# Side-chain requirements of a minibinder for Blastocystis NDUFA2

A methionine on one helix of the target lies amid the site studied here, between a basic N-terminal segment and a proline-bearing loop. The target is subunit NDUFA2 from Blastocystis, and the binder is a helical protein of 79 residues. All structures and binding outcomes are computed predictions rather than measurements.

Target sequence: MAWRYKLGKCLQEVRFLYCESSAGSKGVRDFIEKQYYSLKAMNPILPIIVRECDGTRAKVLARYDYNNMRELDLEDMTDKEVENCMKRLVEIGEVMPKCPTAIPRPESVV

Starting binder: GLSEEEEKEILEEAKDYAEFFKEVIENPELAKEIFDKELVKRFAEIVEKFMDENEDIFKRKGFRKEFLSAFKRFVKLVQ

Predicted starting complex, target first:
């Protein structure tokens, strides 16, 4: 299933958290290195926030319309397994309630 | 060479690009307002590399010409 171009149609924000150096975050680092620019190009208004934190487990947080949130643990995953999690986040988003006027934006917009 | 799973992933990525190009072509107003020039340049390089690395699959499956045509139309719209 094609999923990359739909990311910004389903989500308001994507946030990756991972450790810069740990073995457990390697899959997330590889996924970001390989695919961040393609995802950003296909979803130019979607915030894709990448945050490195010492000692954190690797994770992705998806924010949907109406501030619905989903968090997935990515620790010790390969980059292919991380990609499958992103597909899952899109599949979830396709069945979530959607606000007709919403556009992707960072959570802290006040 | 490639496993069936690896080929499936390559075909899925090709479909991602194709569906995206189609959307922009069908809604050309998107091309003028939301694409940063440097982002477009980098993305185009990624698509070209993807096609080059997987040329055998594109030729064997018979969609290279159609894909390239859509890609070229996309680039003209967003340049």
């Amino acid at each position: 299933m094609a999923w990359r171009y739909k990311l910004g149609k389903c989500l308001q924000e994507v946030r990756f958290l991972y450790c810069e150096s740990s073995a457990g975050s390697k899959g997330v680092r590889d996924f970001i290195e390989k695919q961040y620019y393609s995802l950003k190009a296909m979803n130019p208004i979607l915030p894709i926030i990448v945050r490195e934190c010492d000692g954190t487990r690797a994770k992705v947080l998806a924010r949907y319309d109406y501030n619905n949130m989903r968090e997935l643990d990515l620790e010790d995953m390969t980059d292919k397994e991380v990609e499958n999690c992103m597909k899952r986040l899109v599949e979830i988003g396709e069945v979530m309630p959607k606000c007709p006027t919403a556009i992707p934006r960072p959570e802290s917009v006040v | 060479g490639l496993s069936e799973e690896e080929e499936k992933e390559i075909l899925e990525e090709a479909k991602d690009y194709a569906e995206f190009f189609k959307e922009v072509i069908e809604n050309p107003e998107l091309a003028k307002e939301i694409f940063d020039k440097e982002l477009v340049k980098r993305f185009a390089e990624i698509v070209e590399k993807f096609m080059d690395e997987n040329e055998d699959i594109f030729k064997r499956k018979g969609f290279r010409k159609e894909f390239l045509s859509a890609f070229k139309r996309f680039v003209k719209l967003v340049q």

Each design is made from, and compared with, the best so far, called the template. Mutated positions belong to the binder, and the residues they touch belong to the target.

## 1. Positions 19, 20 and 39

The mutations are E to D at position 19, F to L at 20 and L to F at 39. Originally, E19 touches target Y5, F20 touches M42, and L39 lies against K40 and A41. Carrying these mutations, the modelled complex appears far less stable than the template. No reliable pose emerges, and blame cannot be apportioned.

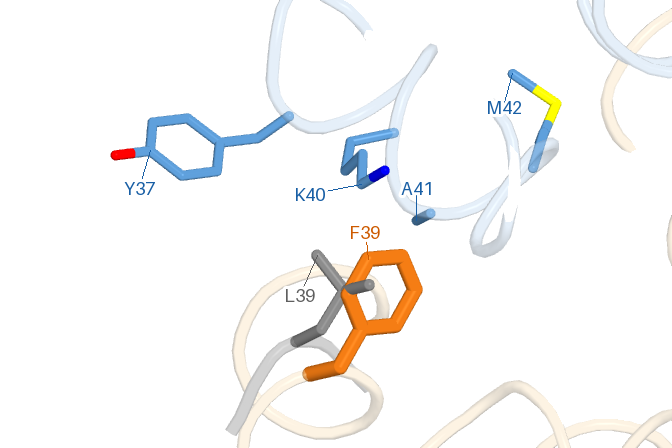
L to F at 39, overlaid on the template pose, with the old side chain gray, the new orange and target Y37, K40, A41 and M42 blue. Only one of the repeated predictions is pictured each time, with dashes for its possible hydrogen bonds; the text follows the consensus of the predictions, so the two can differ.

## 2. Positions 6, 19 and 43

This design changes E to K at position 6, E to Q at 19 and F to Y at 43. E6 has no lasting contact, E19 meets target Y5, and F43 covers S38, A41 and M42. Predicted affinity goes down sharply. The binder's placement becomes uncertain, leaving the cause unresolved.

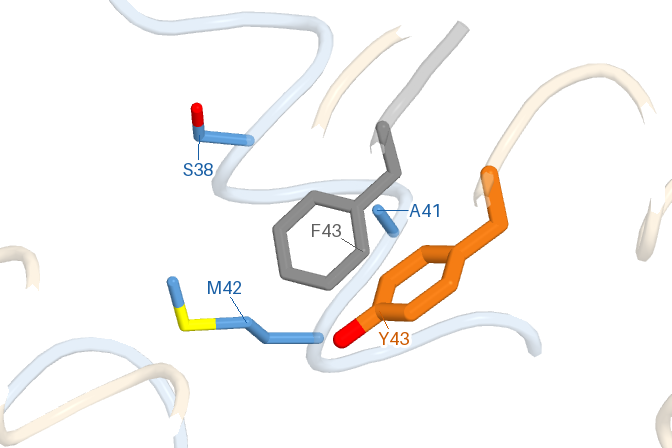
F to Y at 43, with target S38, A41 and M42.

## 3. Position 13

The binder is modified through E to L at position 13, where helix 1 rests on target R4. Its predicted affinity falls. L13 still touches R4 and binder E19 gains A2, but E12 leaves M1 and D16 loses its hydrogen bond to the Y5 backbone. In this pose, leucine may disturb its neighbours.

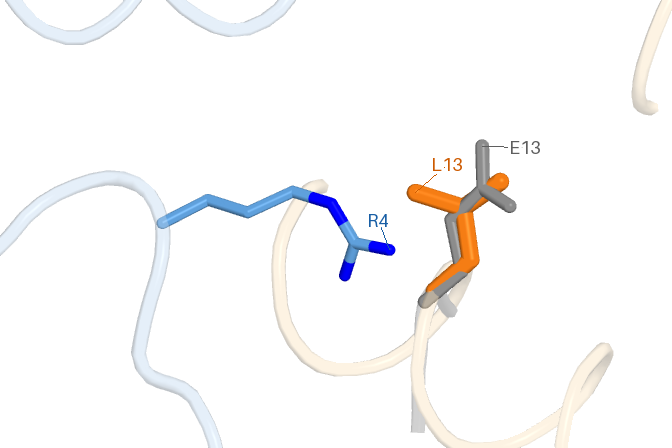
E to L at 13, with target R4.

## 4. Position 17

Y to F at position 17 removes the hydroxyl from a residue that hydrogen-bonds to target S38 and lies on M42. One would expect this variant to bind more weakly than the template. Its pose is uncertain, but the hydrogen bond may matter in the starting arrangement.

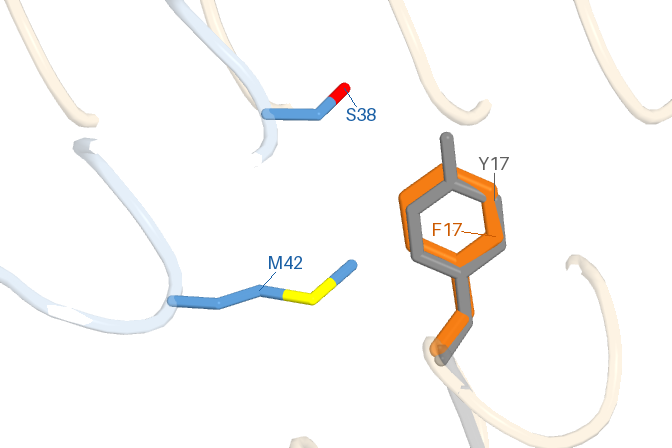
Y to F at 17, with target S38 and M42.

## 5. Positions 9, 33 and 43

The mutations are E to D at position 9, E to R at 33 and F to V at 43. E9 forms a salt bridge with target K80, E33 has no regular partner, and F43 spans S38, A41 and M42. The modelled complex appears more stable and becomes the template.

D9 keeps the bridge, R33 stays free, and V43 touches only A41. The binder shifts: E12 leaves target M1 and K87, while E13 hydrogen-bonds to S38, Y17 presses against it, and D16 reaches M42. The smaller valine may let helix 1 settle differently, although its contribution is not isolated.

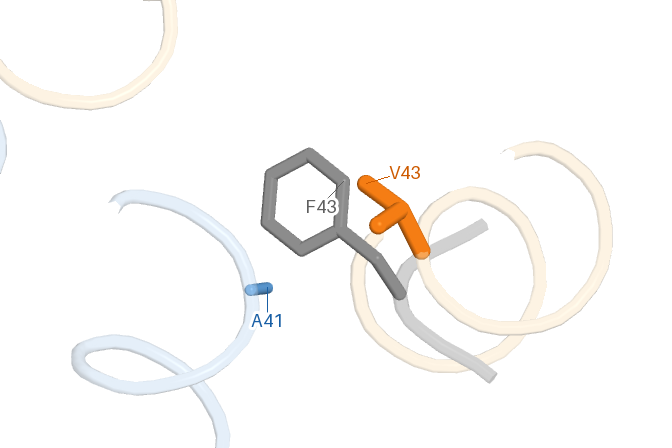
F to V at 43, with target A41 and the old binder overlaid on the new pose.

## 6. Positions 39, 46 and 70

Here L changes to S at position 39, I to V at 46 and A to N at 70. L39 now touches target P44, I46 meets Y37 and A41, and A70 has no steady partner. Predicted affinity holds about steady, and the template stays. S39 keeps P44, while V46 meets Y37 and S38. Gains elsewhere, including a bridge to target K87, may offset lost hydrogen bonds to S38.

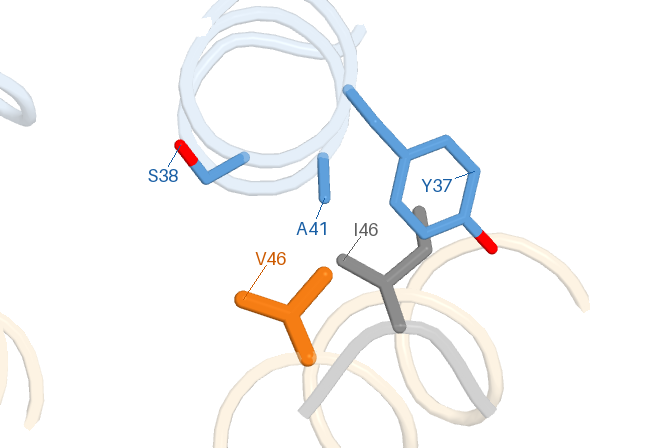
I to V at 46, with target Y37, S38 and A41.

## 7. Positions 5, 13 and 16

Helix 1 receives E to D at position 5, E to Q at 13 and D to N at 16. E5 grazes target K80, and E13 contacts R4 and S38. D16 bridges to R4 and hydrogen-bonds to the W3 and R4 backbone. Predicted affinity falls steeply, with no dependable pose. Neutralising two acids beside an arginine is a plausible cause.

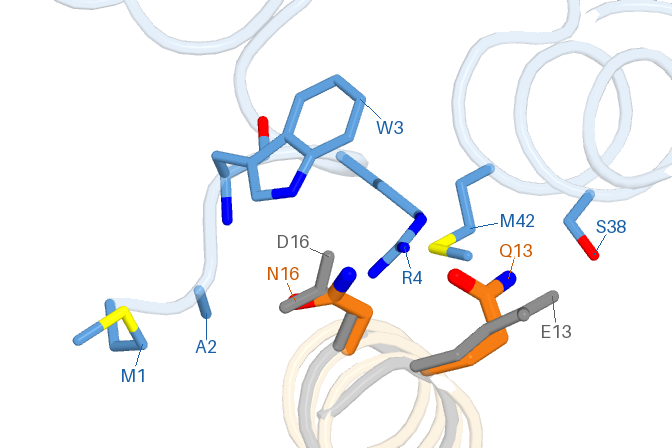
D to N at 16 and E to Q at 13, overlaid on the template pose, with target W3, R4 and S38.

## 8. Position 34

I to A at position 34 trims a helix 2 side chain resting on target I45 and P106. One would expect weaker binding. A34 makes no lasting contact, suggesting that this nonpolar patch needs a longer side chain.

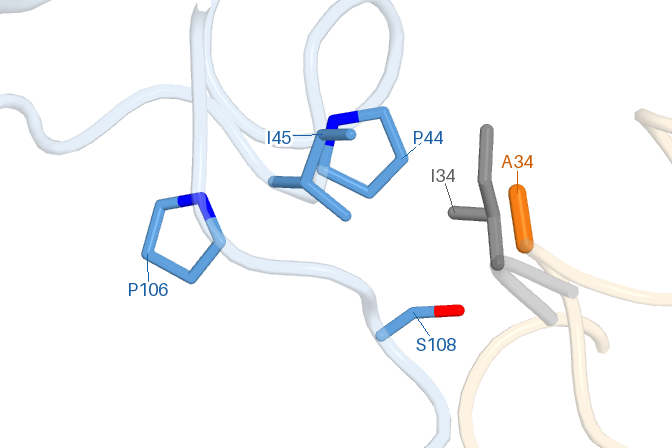
I to A at 34, with target P44, I45 and P106.

## 9. Positions 19, 35 and 39

The mutations are E to K at position 19, which touches target Y5, and F to W at 35 and L to F at 39, which both touch P44. The modelled complex appears less stable. K19 keeps Y5, but the pose shifts, putting W35 on A41 and F39 on Y37, K40 and A41. Leaving the proline may cost more than the larger rings gain.

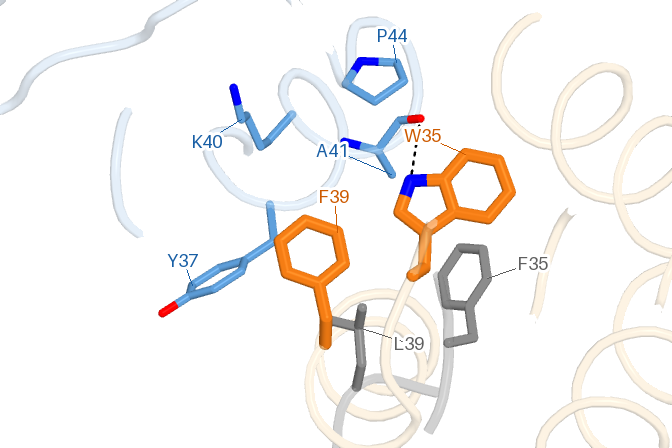
L to F at 39 and F to W at 35, with target Y37, K40, A41 and P44 in the new pose.

## 10. Positions 12, 13 and 16

This design changes E to V at position 12, E to S at 13 and D to Y at 16. E12 sits near the like-charged target E83, while E13 and D16 both engage R4. Predicted affinity goes down greatly, and no pose is convincing. Any relief of repulsion is probably outweighed by losing the contacts around R4.

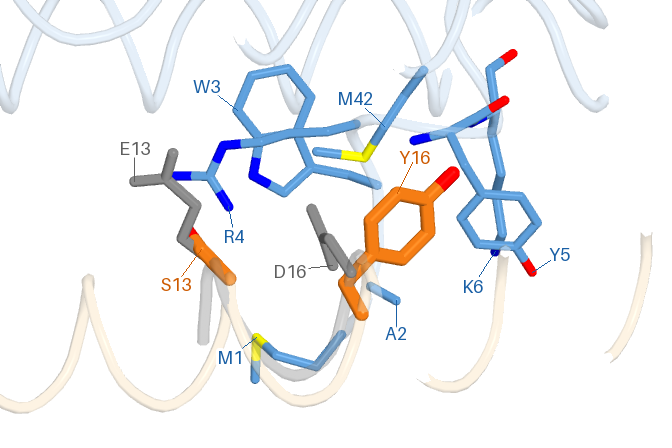
D to Y at 16 and E to S at 13, overlaid on the template pose, with target W3, R4 and Y5.

## 11. Position 13

The binder is modified through E to L at position 13, where glutamate now touches target R4 and hydrogen-bonds to S38. Its predicted affinity rises, and the mutation is kept. L13 gives up the hydrogen bond but stays on R4, perhaps against the arginine's nonpolar stem, and binder E23 gains packing with K9. The contrast with design 3 suggests that leucine's value depends on the pose adopted in design 5.

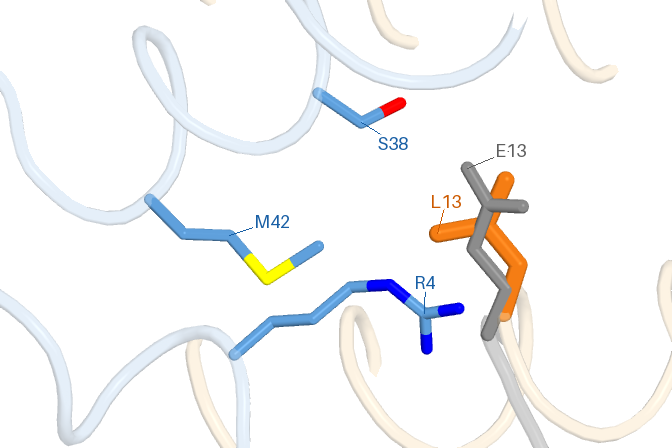
E to L at 13, with target R4, S38 and M42.

## 12. Position 23

E to D at position 23 shortens a helix 1 acid that touches target Y5 and K9 and bridges to the latter. One would expect tighter binding, and this becomes the template. D23 keeps Y5 and the bridge but no longer packs against K9. The contacts do not explain the gain, though a shorter side chain has less flexibility to lose.

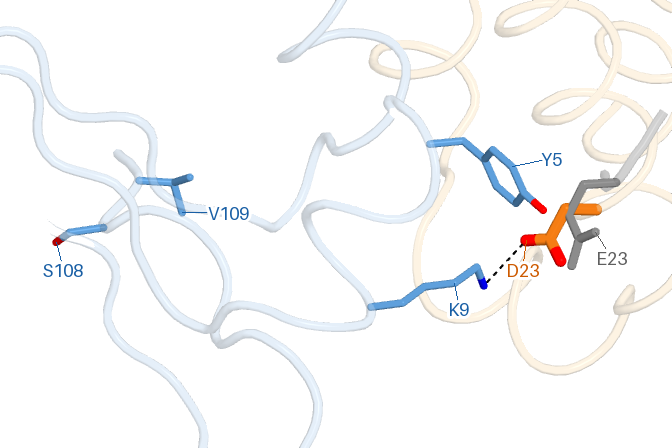
E to D at 23, with target Y5 and K9.

## 13. Positions 13, 16 and 20

The mutations are L to K at position 13, D to L at 16 and F to Y at 20. L13 and D16 engage target R4, while F20 lies on Y5 and M42. The modelled complex appears much less stable and lacks a credible pose. Adding a positive charge near R4 while removing its acidic partner is probably unfavourable.

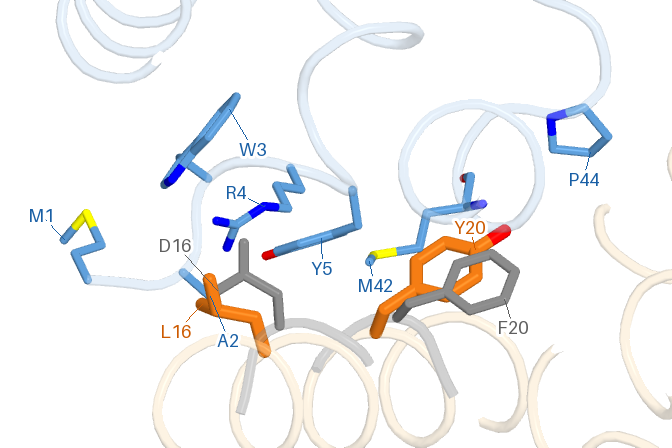
D to L at 16 and F to Y at 20, overlaid on the template pose, with target R4, Y5 and M42.

## 14. Position 13

L to A at position 13 cuts back the side chain lying on target R4. Predicted affinity goes down sharply. A13 only brushes R4 and M42, so leucine probably supplies bulk that a methyl group cannot.

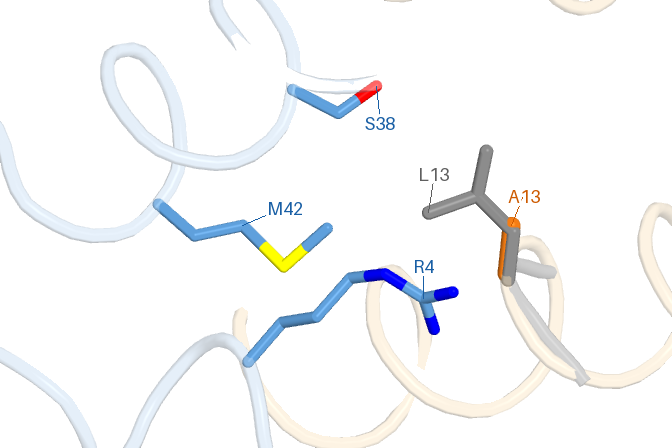
L to A at 13, with target R4, S38 and M42.

## 15. Positions 17, 19 and 46

Here Y changes to L at position 17, E to M at 19 and I to R at 46. Y17 contacts target S38 and M42, E19 meets A2 and Y5, and I46 touches Y37 and A41. Predicted affinity falls steeply. In a shifted pose, L17 keeps only M42, M19 only Y5, and R46 moves to K34. Binder D16 loses its hydrogen bonds to the W3 and R4 backbone, which may explain much of the decline.

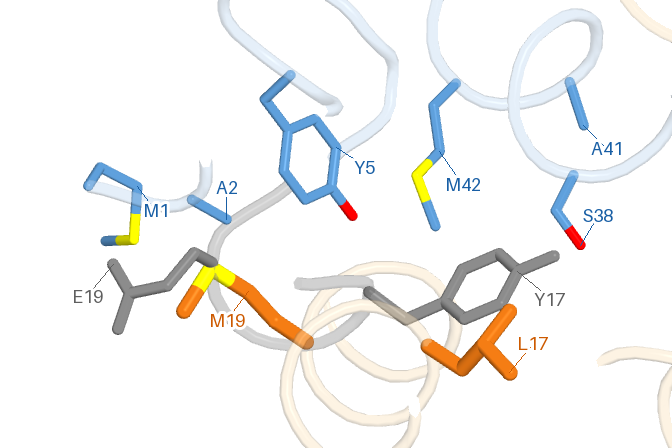
Y to L at 17 and E to M at 19, with target A2, Y5, S38 and M42.

## 16. Position 17

Y to S at position 17 replaces the ring contacting target S38 and M42 with a small polar group. One would expect far weaker binding. No trustworthy pose remains, suggesting that a hydroxyl without the ring is insufficient.

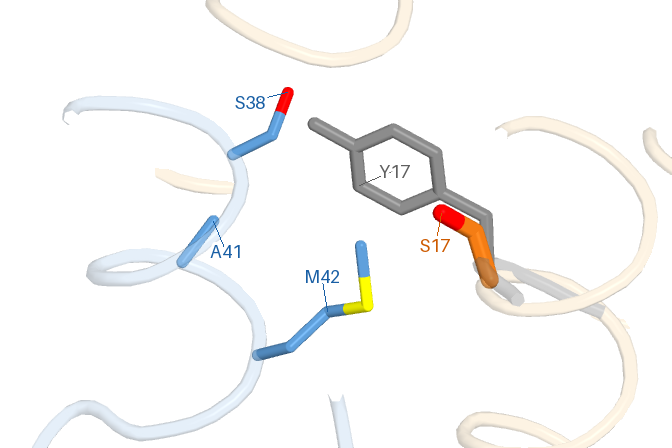
Y to S at 17, overlaid on the template pose, with target S38, A41 and M42.

## 17. Positions 17, 39 and 46

The mutations are Y to F at position 17, L to S at 39 and I to V at 46. Y17 engages target S38 and M42, L39 touches P44, and I46 meets Y37 and A41. The modelled complex appears more stable, and all three are kept.

F17 retains M42, S39 only skims P44, and V46 adds S38 to the isoleucine's contacts. Unlike in design 4, the hydroxyl seems dispensable, perhaps because the surroundings have changed. No mutation earns sole credit, since the template also differs from that of design 6.

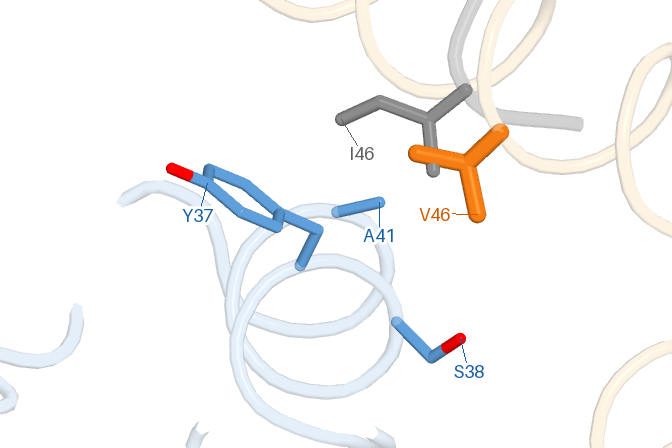
I to V at 46, with target Y37, S38 and A41.

## 18. Positions 17, 23 and 35

This design changes F to V at position 17, D to W at 23 and F to Y at 35. F17 lies on target M42, D23 touches Y5 and bridges to K9, and F35 rests on P44. Predicted affinity goes down greatly. The pose shifts, V17 scarcely reaches M42, and W23 touches Y5 and K9 without a salt bridge. These losses apparently outweigh a new hydrogen bond from Y35 to the M42 backbone.

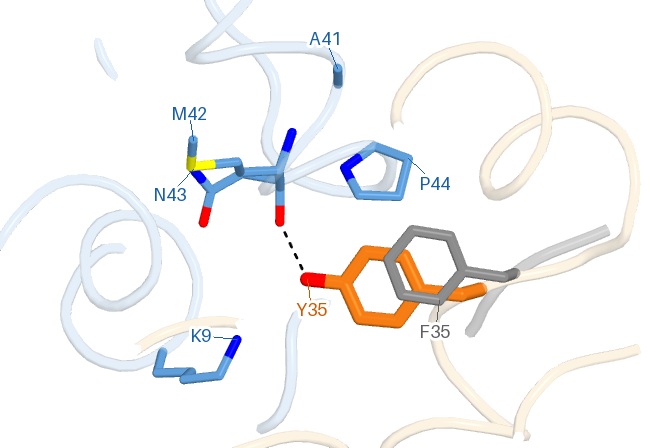
F to Y at 35, with target M42 and P44.

## 19. Position 20

The binder is modified through F to N at position 20, whose ring contacts target Y5 and M42. Its predicted affinity falls steeply, and no firm pose is found. A small amide probably cannot replace this hydrophobic packing.

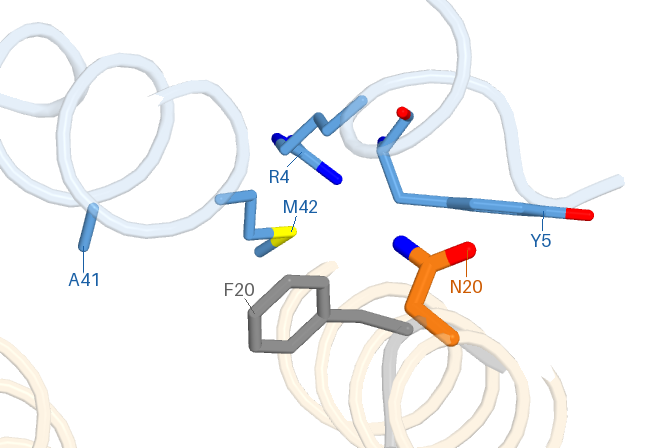
F to N at 20, overlaid on the template pose, with target Y5 and M42.

## What the target wants from a binder

Design 17 is the best overall, with a confidently modelled interface and predicted binding far stronger than at the start. It carries D9, L13, F17, D23, R33, S39, V43 and V46.

Final binder: GLSEEEEKDILELAKDFAEFFKDVIENPELAKRIFDKESVKRVAEVVEKFMDENEDIFKRKGFRKEFLSAFKRFVKLVQ

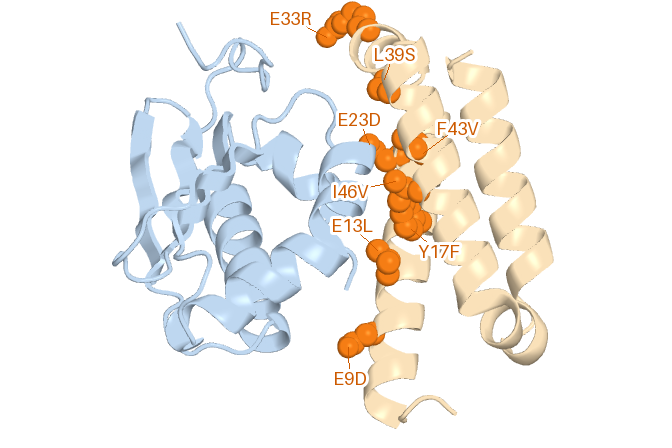
The final complex, with the target pale blue, the binder pale orange and side chains differing from the start as orange spheres.

The predictions favor an interface carried by helix 1. Binder D16 pairs with target R4 and the adjacent backbone, L13 packs against R4, and aromatic rings at 17 and 20 cover M42. Acids at binder positions 9 and 12 meet target K80, and a short acid at 23 meets K9. Beyond this helix, the favored designs place I34 and F35 on the P44 loop and compact valines at 43 and 46 against A41.

The clearest things to avoid are alanine at 13 or 34 and small polar residues at 17 or 20. Every design replacing D16 or E19, or placing phenylalanine at 39, also has weaker predicted binding, though always alongside other mutations. The preferences for L13 and F17 appear only after other changes, so they should be transferred together with their surroundings.